Scientist: A phenylalanine sits on a strand of this site, its ring offering a hydrophobic surface. The target is a HicB-like antitoxin domain-containing protein from Secundilactobacillus malefermentans.

Its sequence is: MQNDMVSYPAVLTPLENDHFLISFPDIPGAFATAPCLSDAFSLAVDTLGSALLDRPNLPLPSDPPKNQFGPDGSLTILISVDLTHVA

The starting nanobody, numbered sequentially along its chain, is: QVQLQESGGGLVQAGGSLRLSCAASGSTITDNIAGWYRQAPGKQRELVAHSERYGGPFYADSVKGRFTISRDNAKNTVYLQMNSLKPEDTAVYYCNAIQIGPDGSYDRYWGQGTQVTVSS

This is the structural model for those sequences.
Amino acid sequence: MQNDMVSYPAVLTPLENDHFLISFPDIPGAFATAPCLSDAFSLAVDTLGSALLDRPNLPLPSDPPKNQFGPDGSLTILISVDLTHVA
Amino acid sequence: QVQLQESGGGLVQAGGSLRLSCAASGSTITDNIAGWYRQAPGKQRELVAHSERYGGPFYADSVKGRFTISRDNAKNTVYLQMNSLKPEDTAVYYCNAIQIGPDGSYDRYWGQGTQVTVSS
């Protein structure tokens, strides 16, 4: 069975108290907050999967920026999810 | 332009309860990250609780089990139910909304604050 892996850039933005905002620029409304960086990766995967299941169409993913670091101290990473194992 | 208006603060005896409200205009607050911060005299502002669509609610350790954040989408309002109040909960409580931009940037909006005073 062929994998239905999809990948989207996620932006991790520092907040107060060592929390991080997780957002997906290509998926309006797909955001969450994590209480620390180590939790942010798994929460990003869960957030992506949940947000994609809410939609009838998959948004077209953007390429990640060449510079992962934004001017606000944010970090952009690629998050992948296997759609065949989310249902 | 997002505007946030808190209400529900006041004076209460220890062990009592209050419910704070934060009404938003200019944006749908319940589609954003919304939360409550507090600042006691001589202390830094601290996060109390926040709520969001895909993550679970977060509570600071000092308020877990006593405070509950909730949303009313129809009223564009976020609530903080505060039970079993203690004198150390005395602070100005601020509503906060985070609006996320398309590039992952964010804007943060604050209300004017509402005073909560817990007497012994």
């Amino acid at each position: 069975m062929q994998n239905d892996m999809v990948s989207y850039p996620a932006v991790l933005t520092p907040l107060e108290n060592d929390h991080f905002l997780i957002s997906f620029p290509d998926i309006p409304g797909a955001f969450a907050t994590a209480p620390c960086l180590s939790d942010a990766f798994s929460l990003a995967v869960d957030t992506l999967g949940s947000a994609l299941l809410d939609r009838p169409n998959l948004p077209l993913p953007s390429d990640p920026p060449k510079n992962q670091f934004g001017p606000d101290g944010s970090l952009t990473i690629l998050i992948s999810v296997d759609l065949t194992h989310v249902a | 332009q997002v505007q946030l208006q808190e209400s529900g603060g006041g004076l209460v005896q220890a062990g009592g309860s209050l419910r704070l409200s934060c009404a938003a205009s200019g944006s749908t607050i319940t589609d954003n990250i919304a939360g409550w911060y507090r600042q006691a005299p001589g202390k830094q502002r601290e996060l109390v609780a926040h709520s969001e669509r895909y993550g679970g609610p977060f509570y600071a350790d000092s308020v877990k089990g006593r405070f509950t954040i909730s949303r009313d989408n129809a009223k564009n309002t976020v609530y903080l139910q505060m039970n079993s109040l203690k004198p150390e909960d005395t602070a100005v409580y601020y509503c906060n909304a985070i609006q996320i931009g398309p590039d992952g940037s964010y804007d943060r909006y604050w209300g004017q604050g509402t005073q909560v005073t817990v007497s012994s």

How do they meet?

Colleague: Every structure and binding effect here is a computed prediction, not an experimental finding. That ring is target Phe31, contacted by the binder's Ile33 in CDR1 and Ile100 in CDR3. CDR2 reaches target Thr33 and the helical surface around Asp54, while CDR3 also covers target Thr13, Leu15 and Leu21. Each mutant is made from, and compared with, the best design so far, called the template.

Scientist: Does Arg53 to Tyr in CDR2 sacrifice binding strength?

Colleague: Yes, predicted strength is sacrificed. Arg53 forms a salt bridge with target Asp54, which neutral tyrosine cannot do. That may explain the loss, though the mutant has no reliable pose to inspect.

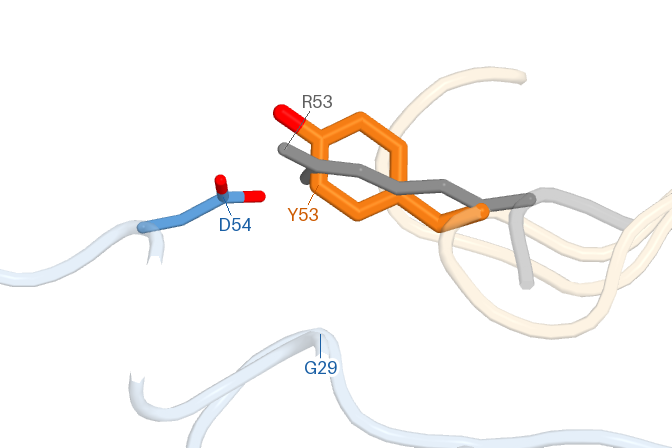
Arg53 to Tyr near target Gly29 and Asp54, with the old side chain gray, the new orange and target residues blue. Throughout, dashed lines are the polar contacts of just the one model drawn; only those that persist from model to model count as bonds in the text.

Scientist: Give me a call on Phe58 to Trp in CDR2 with Arg108 to Gly in CDR3: keep, cut, or indifferent?

Colleague: Cut; predicted binding worsens. Phe58 rests against target His19 and Pro35, and Arg108 pairs with target Glu16. Glycine removes the charge and tryptophan may be too bulky, but the mutant's placement is uncertain.

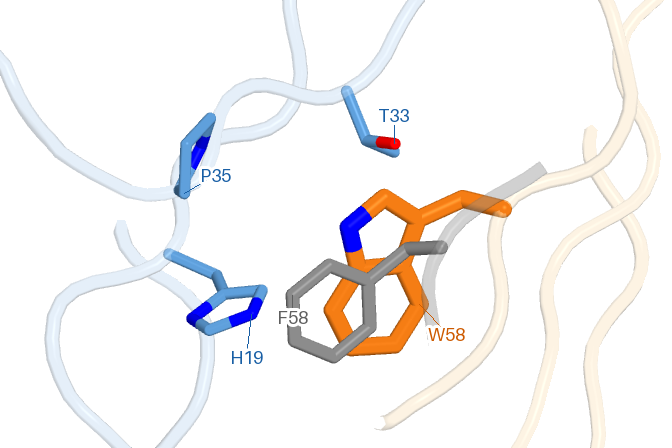
Phe58 to Trp, with target His19, Thr33 and Pro35.

Scientist: Should Ile100 to Pro in CDR3 be considered a downgrade from the template?

Colleague: No, a predicted upgrade, and it becomes the template. Both side chains lie against target Leu21 and Phe31, so the contacts don't explain the gain. Proline may stiffen the loop while keeping the patch nonpolar.

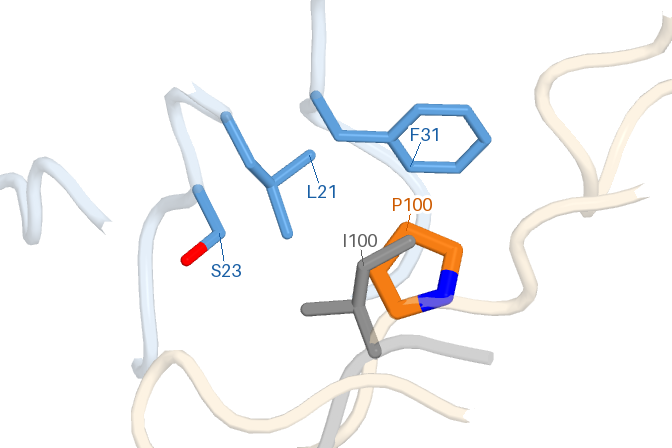
Ile100 to Pro, with target Leu21, Ser23 and Phe31.

Scientist: Do Thr30 to Asn and Ile33 to Val, both in CDR1, sacrifice strength?

Colleague: No, modelled strength improves, and both carry forward. Binder position 30 only grazes target Phe31 either way. Valine keeps isoleucine's contacts with target Phe31 and Thr33, and binder Glu52 now reaches that ring too. The smaller side chain may allow a closer fit, but neither mutation is isolated.

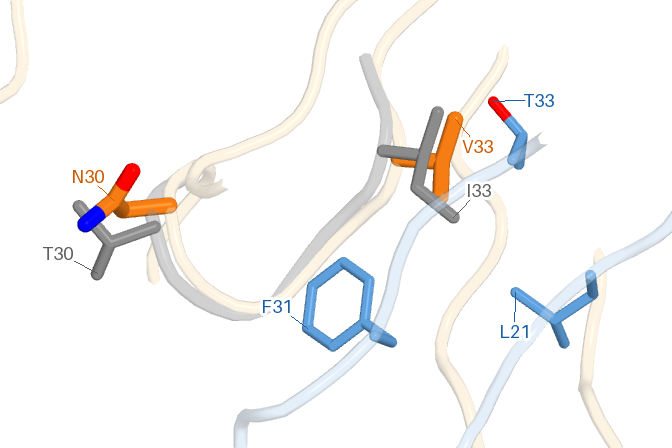
Ile33 to Val and Thr30 to Asn, with target Leu21, Phe31 and Thr33.

Scientist: Keep, cut, or indifferent on Asn30 to Phe with Pro100 to Gln?

Colleague: Cut; computed binding worsens. Phe30 finds no lasting partner, while Gln100 still meets target Phe31. The pose shifts, parting binder Val33 from target Thr33 and breaking a hydrogen bond from framework Tyr37 to target Glu16. Losing proline's rigidity could contribute.

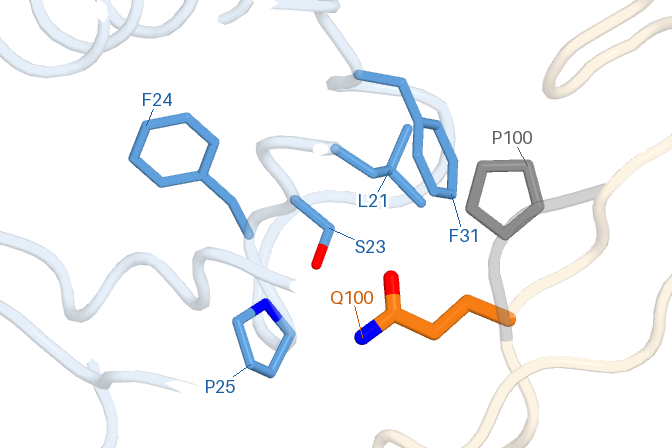
Pro100 to Gln, with target Leu21, Ser23, Phe24, Pro25 and Phe31.

Scientist: Is Asp31 to Ser in CDR1, together with Phe58 to Gly, a downgrade?

Colleague: Yes, a large predicted downgrade, with no dependable pose. Asp31 only brushes target Phe31, so the likelier cause is removing the ring that covers target His19 and Pro35.

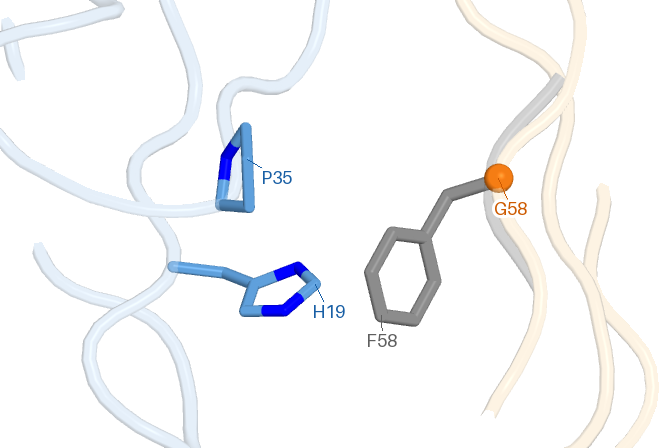
Phe58 to Gly, laid onto the template's pose, with target His19 and Pro35.

Scientist: Does Gly55 to Thr in CDR2, with Asp103 to Glu in CDR3, cost strength?

Colleague: Yes, predicted strength falls. Where glycine makes little contact, Thr55 hydrogen-bonds to the target's Phe31 backbone and touches its Thr47. Glu103 loses aspartate's faint contact with target Val11 and Pro25. The binder shifts, and its Val33, Tyr37 and Tyr54 lose contacts, which may outweigh the additions.

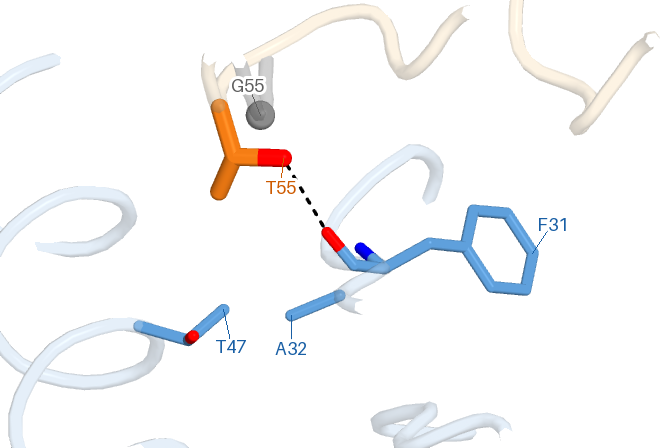
Gly55 to Thr, the old binder laid onto the new pose, with target Phe31, Ala32 and Thr47.

Scientist: What's your call on Phe58 to Met with CDR3's Gly104 to Ser?

Colleague: Cut; modelled binding worsens. Methionine keeps target His19 but trades Pro35 for Thr33. Ser104 meets target Pro25 but lacks glycine's backbone hydrogen bond to target Thr13. The pose moves, and either mutation could be responsible.

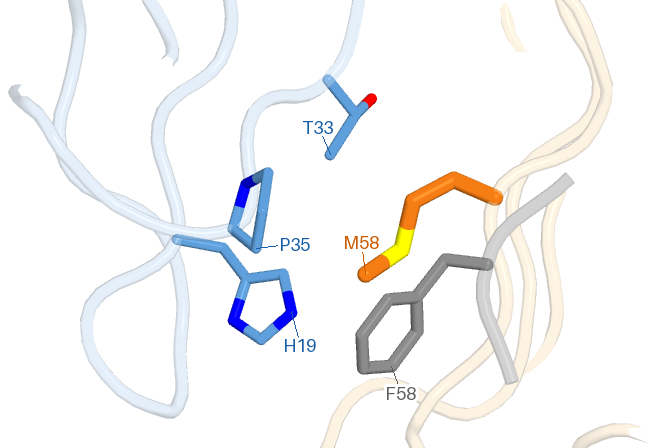
Phe58 to Met, with target His19, Thr33 and Pro35.

Scientist: Would Arg53 to Ser with CDR3's Tyr106 to Ile count as a downgrade?

Colleague: Yes, a steep one in the predictions. In this template's model Arg53 only skims target Gly29, and serine holds nothing steadily. Tyr106 spans target Thr13, Leu15 and Leu21, whereas isoleucine misses Leu15. The hydrogen bonds from binder Glu52 to target Thr33's side chain and from binder Gly104 to target Thr13 also go, suggesting the broad ring helps seat the binder.

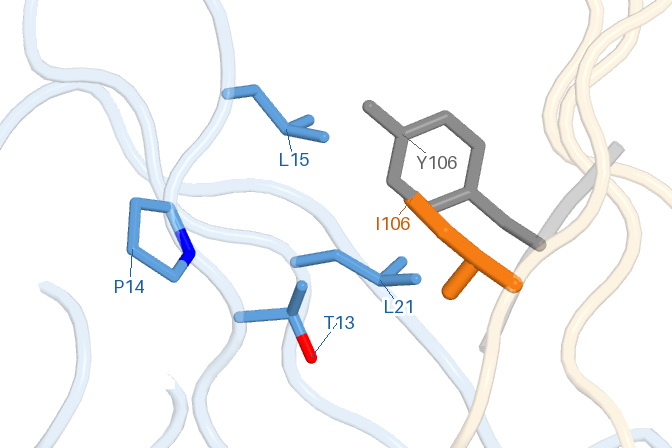
Tyr106 to Ile, with target Thr13, Pro14, Leu15 and Leu21.

Scientist: Do Asn32 to Leu in CDR1 and His50 to Ser in CDR2 sacrifice strength?

Colleague: No, predicted strength improves, and both join the template. Binder position 32 stays at the fringe of target Phe31. His50 hydrogen-bonds to target His19 and Thr33, while serine scarcely reaches Thr33. The contacts don't explain the improvement, but those bonds appear dispensable.

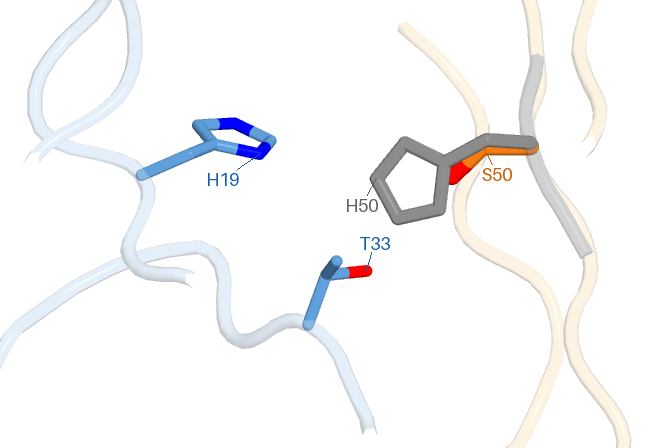
His50 to Ser, with target His19 and Thr33.

Scientist: Give me a call on Tyr54 to Asp with Gly55 to Glu, both in CDR2.

Colleague: Cut; expected binding worsens sharply, and no trustworthy pose emerges. Tyr54 lies across target Ala30, Thr47, Ser50 and Ala51 and hydrogen-bonds to target Asp54, while Gly55 grazes target Leu43. The mutations remove the ring and add negative charges that the target's aspartate probably repels.

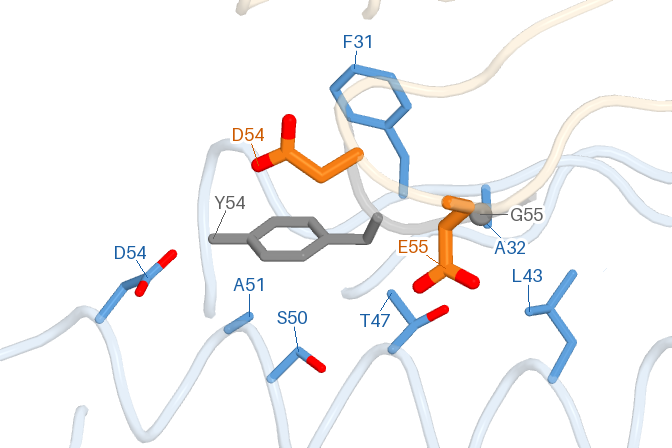
Tyr54 to Asp and Gly55 to Glu, laid onto the template's pose, with target residues including Leu43, Thr47, Ser50, Ala51 and Asp54.

Scientist: Should Glu52 to His in CDR2 be considered a downgrade?

Colleague: Yes, a large computed downgrade. Glutamate hydrogen-bonds to both the backbone and side chain of target Thr33. Histidine keeps the backbone bond but loses the other, along with contact to target Phe31. Binder Arg53's salt bridge disappears too. A flexible carboxylate seems to fit this strand better than a ring.

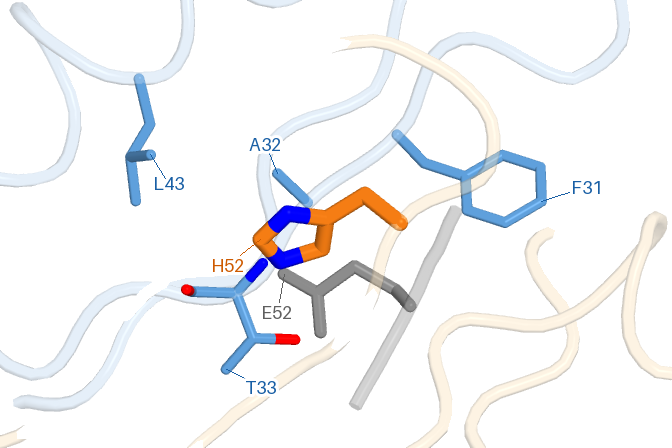
Glu52 to His, with target Phe31, Ala32, Thr33 and Leu43.

Scientist: Does Asn30 to Tyr with Val33 to Tyr sacrifice strength?

Colleague: Yes, much predicted strength is lost. Tyr30 merely brushes target Asp54. Binder Tyr33 keeps target Thr33 but gives up Phe31, perhaps because it is too large for valine's niche.

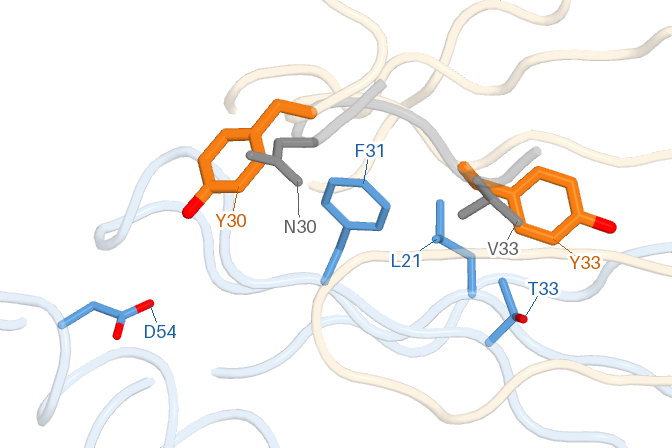
Val33 to Tyr and Asn30 to Tyr, with target Leu21, Phe31, Thr33 and Asp54.

Scientist: Val33 to Thr with Gly104 to His: keep, cut, or indifferent?

Colleague: Cut; modelled binding is far worse. Threonine retains valine's contacts and adds a hydrogen bond to target Thr33. His104 reaches target Val11 and bonds to target Asp72, but the backbone bond to target Thr13 is gone, as is binder Tyr37's bond to target Glu16. The new polar contacts apparently don't compensate.

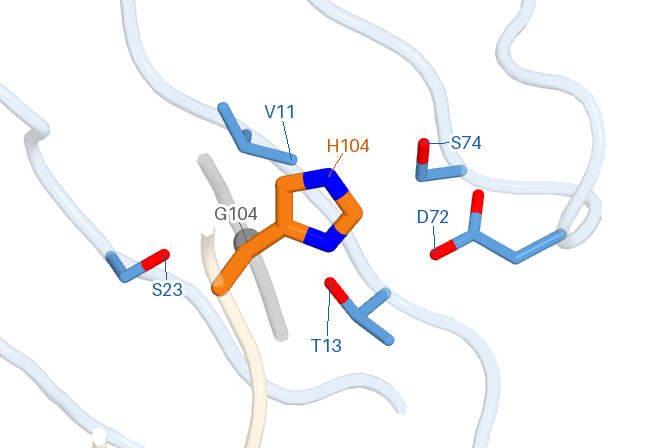
Gly104 to His, with target Val11, Thr13, Ser23, Asp72 and Ser74.

Scientist: Is Val33 to Gly with Gly104 to Phe a downgrade from the template?

Colleague: Yes, a severe predicted downgrade. Gly33 hardly reaches target Phe31, and Phe104 exchanges the bond to target Thr13 for contact with target Val11 and Pro25. The binder repositions, and its Glu52 loses its bonds to target Thr33. Both the lost side chain and the added bulk could contribute.

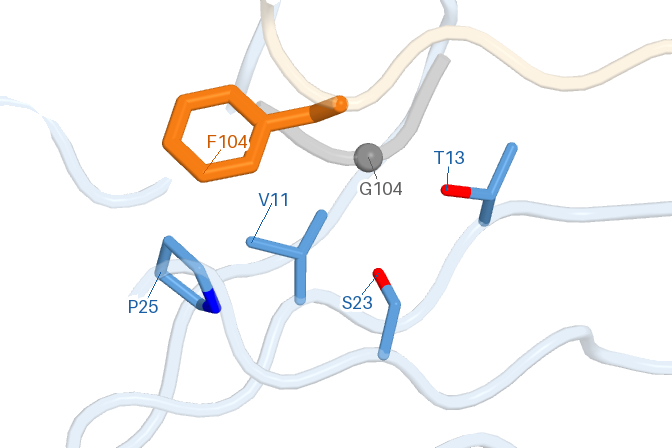
Gly104 to Phe, with target Val11, Thr13, Ser23 and Pro25.

Scientist: Does Val33 to Ile with Gly104 to Leu give up strength?

Colleague: Yes, computed strength drops greatly. Isoleucine still meets target Phe31 and Thr33, while Leu104 leans on target Val11 and Pro25. Every replacement tried for Gly104 loses the backbone bond to target Thr13, suggesting that the loop needs glycine's shape, though each comes with another mutation.

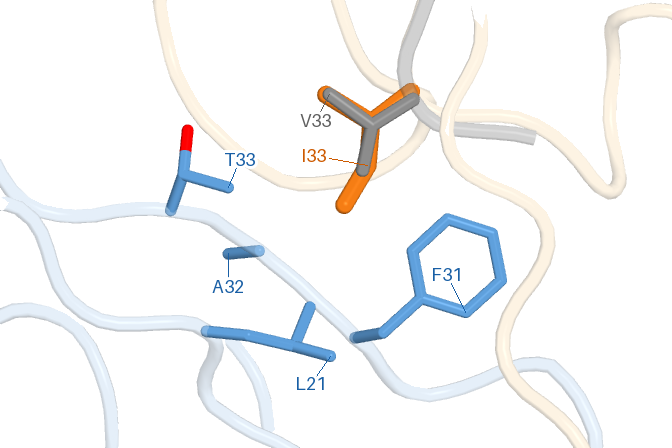
Val33 to Ile, with target Leu21, Phe31, Ala32 and Thr33.

Scientist: Your call on Arg53 to Ile with Arg108 to His?

Colleague: Cut; predicted binding is far worse, and the mutant cannot be placed confidently. The arginines form salt bridges with target Asp54 and Glu16, respectively. Nonpolar isoleucine and mostly neutral histidine are unlikely to replace them.

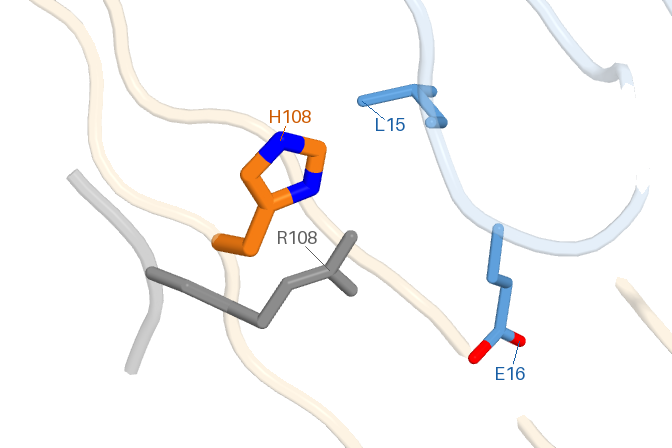
Arg108 to His, with target Leu15 and Glu16.

Scientist: Should Ser105 to Thr in CDR3 be considered a downgrade?

Colleague: No, essentially a lateral move in the predictions, so the template keeps serine. Either residue only skims target Leu21, so the extra methyl probably has little to do.

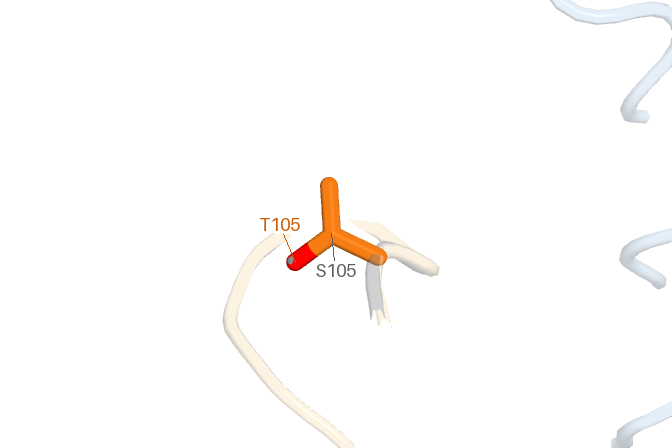
Ser105 to Thr, with no target residue close enough to draw.

Scientist: Which design is best overall?

Colleague: The one carrying Thr30 to Asn, Asn32 to Leu, Ile33 to Val, His50 to Ser and Ile100 to Pro. It is predicted to bind far better than the start, with a confidently modelled interface.

Its sequence is: QVQLQESGGGLVQAGGSLRLSCAASGSTINDLVAGWYRQAPGKQRELVASSERYGGPFYADSVKGRFTISRDNAKNTVYLQMNSLKPEDTAVYYCNAIQPGPDGSYDRYWGQGTQVTVSS

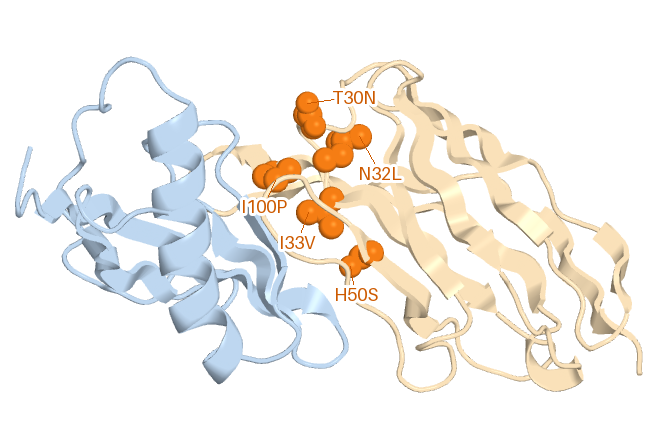
The final complex, target pale blue and binder pale orange, with side chains that differ from the start as orange spheres.

Scientist: What does this target want from a binder?

Colleague: The predictions favor compact nonpolar side chains, Val33 and Pro100, against target Phe31, and a carboxylate, Glu52, bonding to target Thr33. They favor aromatic rings on the surrounding surfaces: Tyr54 on the target's helix, Phe58 on its His19 and Pro35, and Tyr106 across its Thr13, Leu15 and Leu21. Arg53 and Arg108 complement target Asp54 and Glu16, with binder Tyr37 also bonding to the latter, and Gly104 offers its backbone to target Thr13. Small Ser50, paired with Leu32, is favored too.

They argue against removing those rings or charges, putting acids at binder positions 54 and 55, making position 33 very large or very small, and giving position 104 a side chain. The evidence is most direct for Glu52 and Pro100, whose effects are seen alone. Added contacts are not enough by themselves, since several mutants gain them while losing established ones and are predicted to bind worse.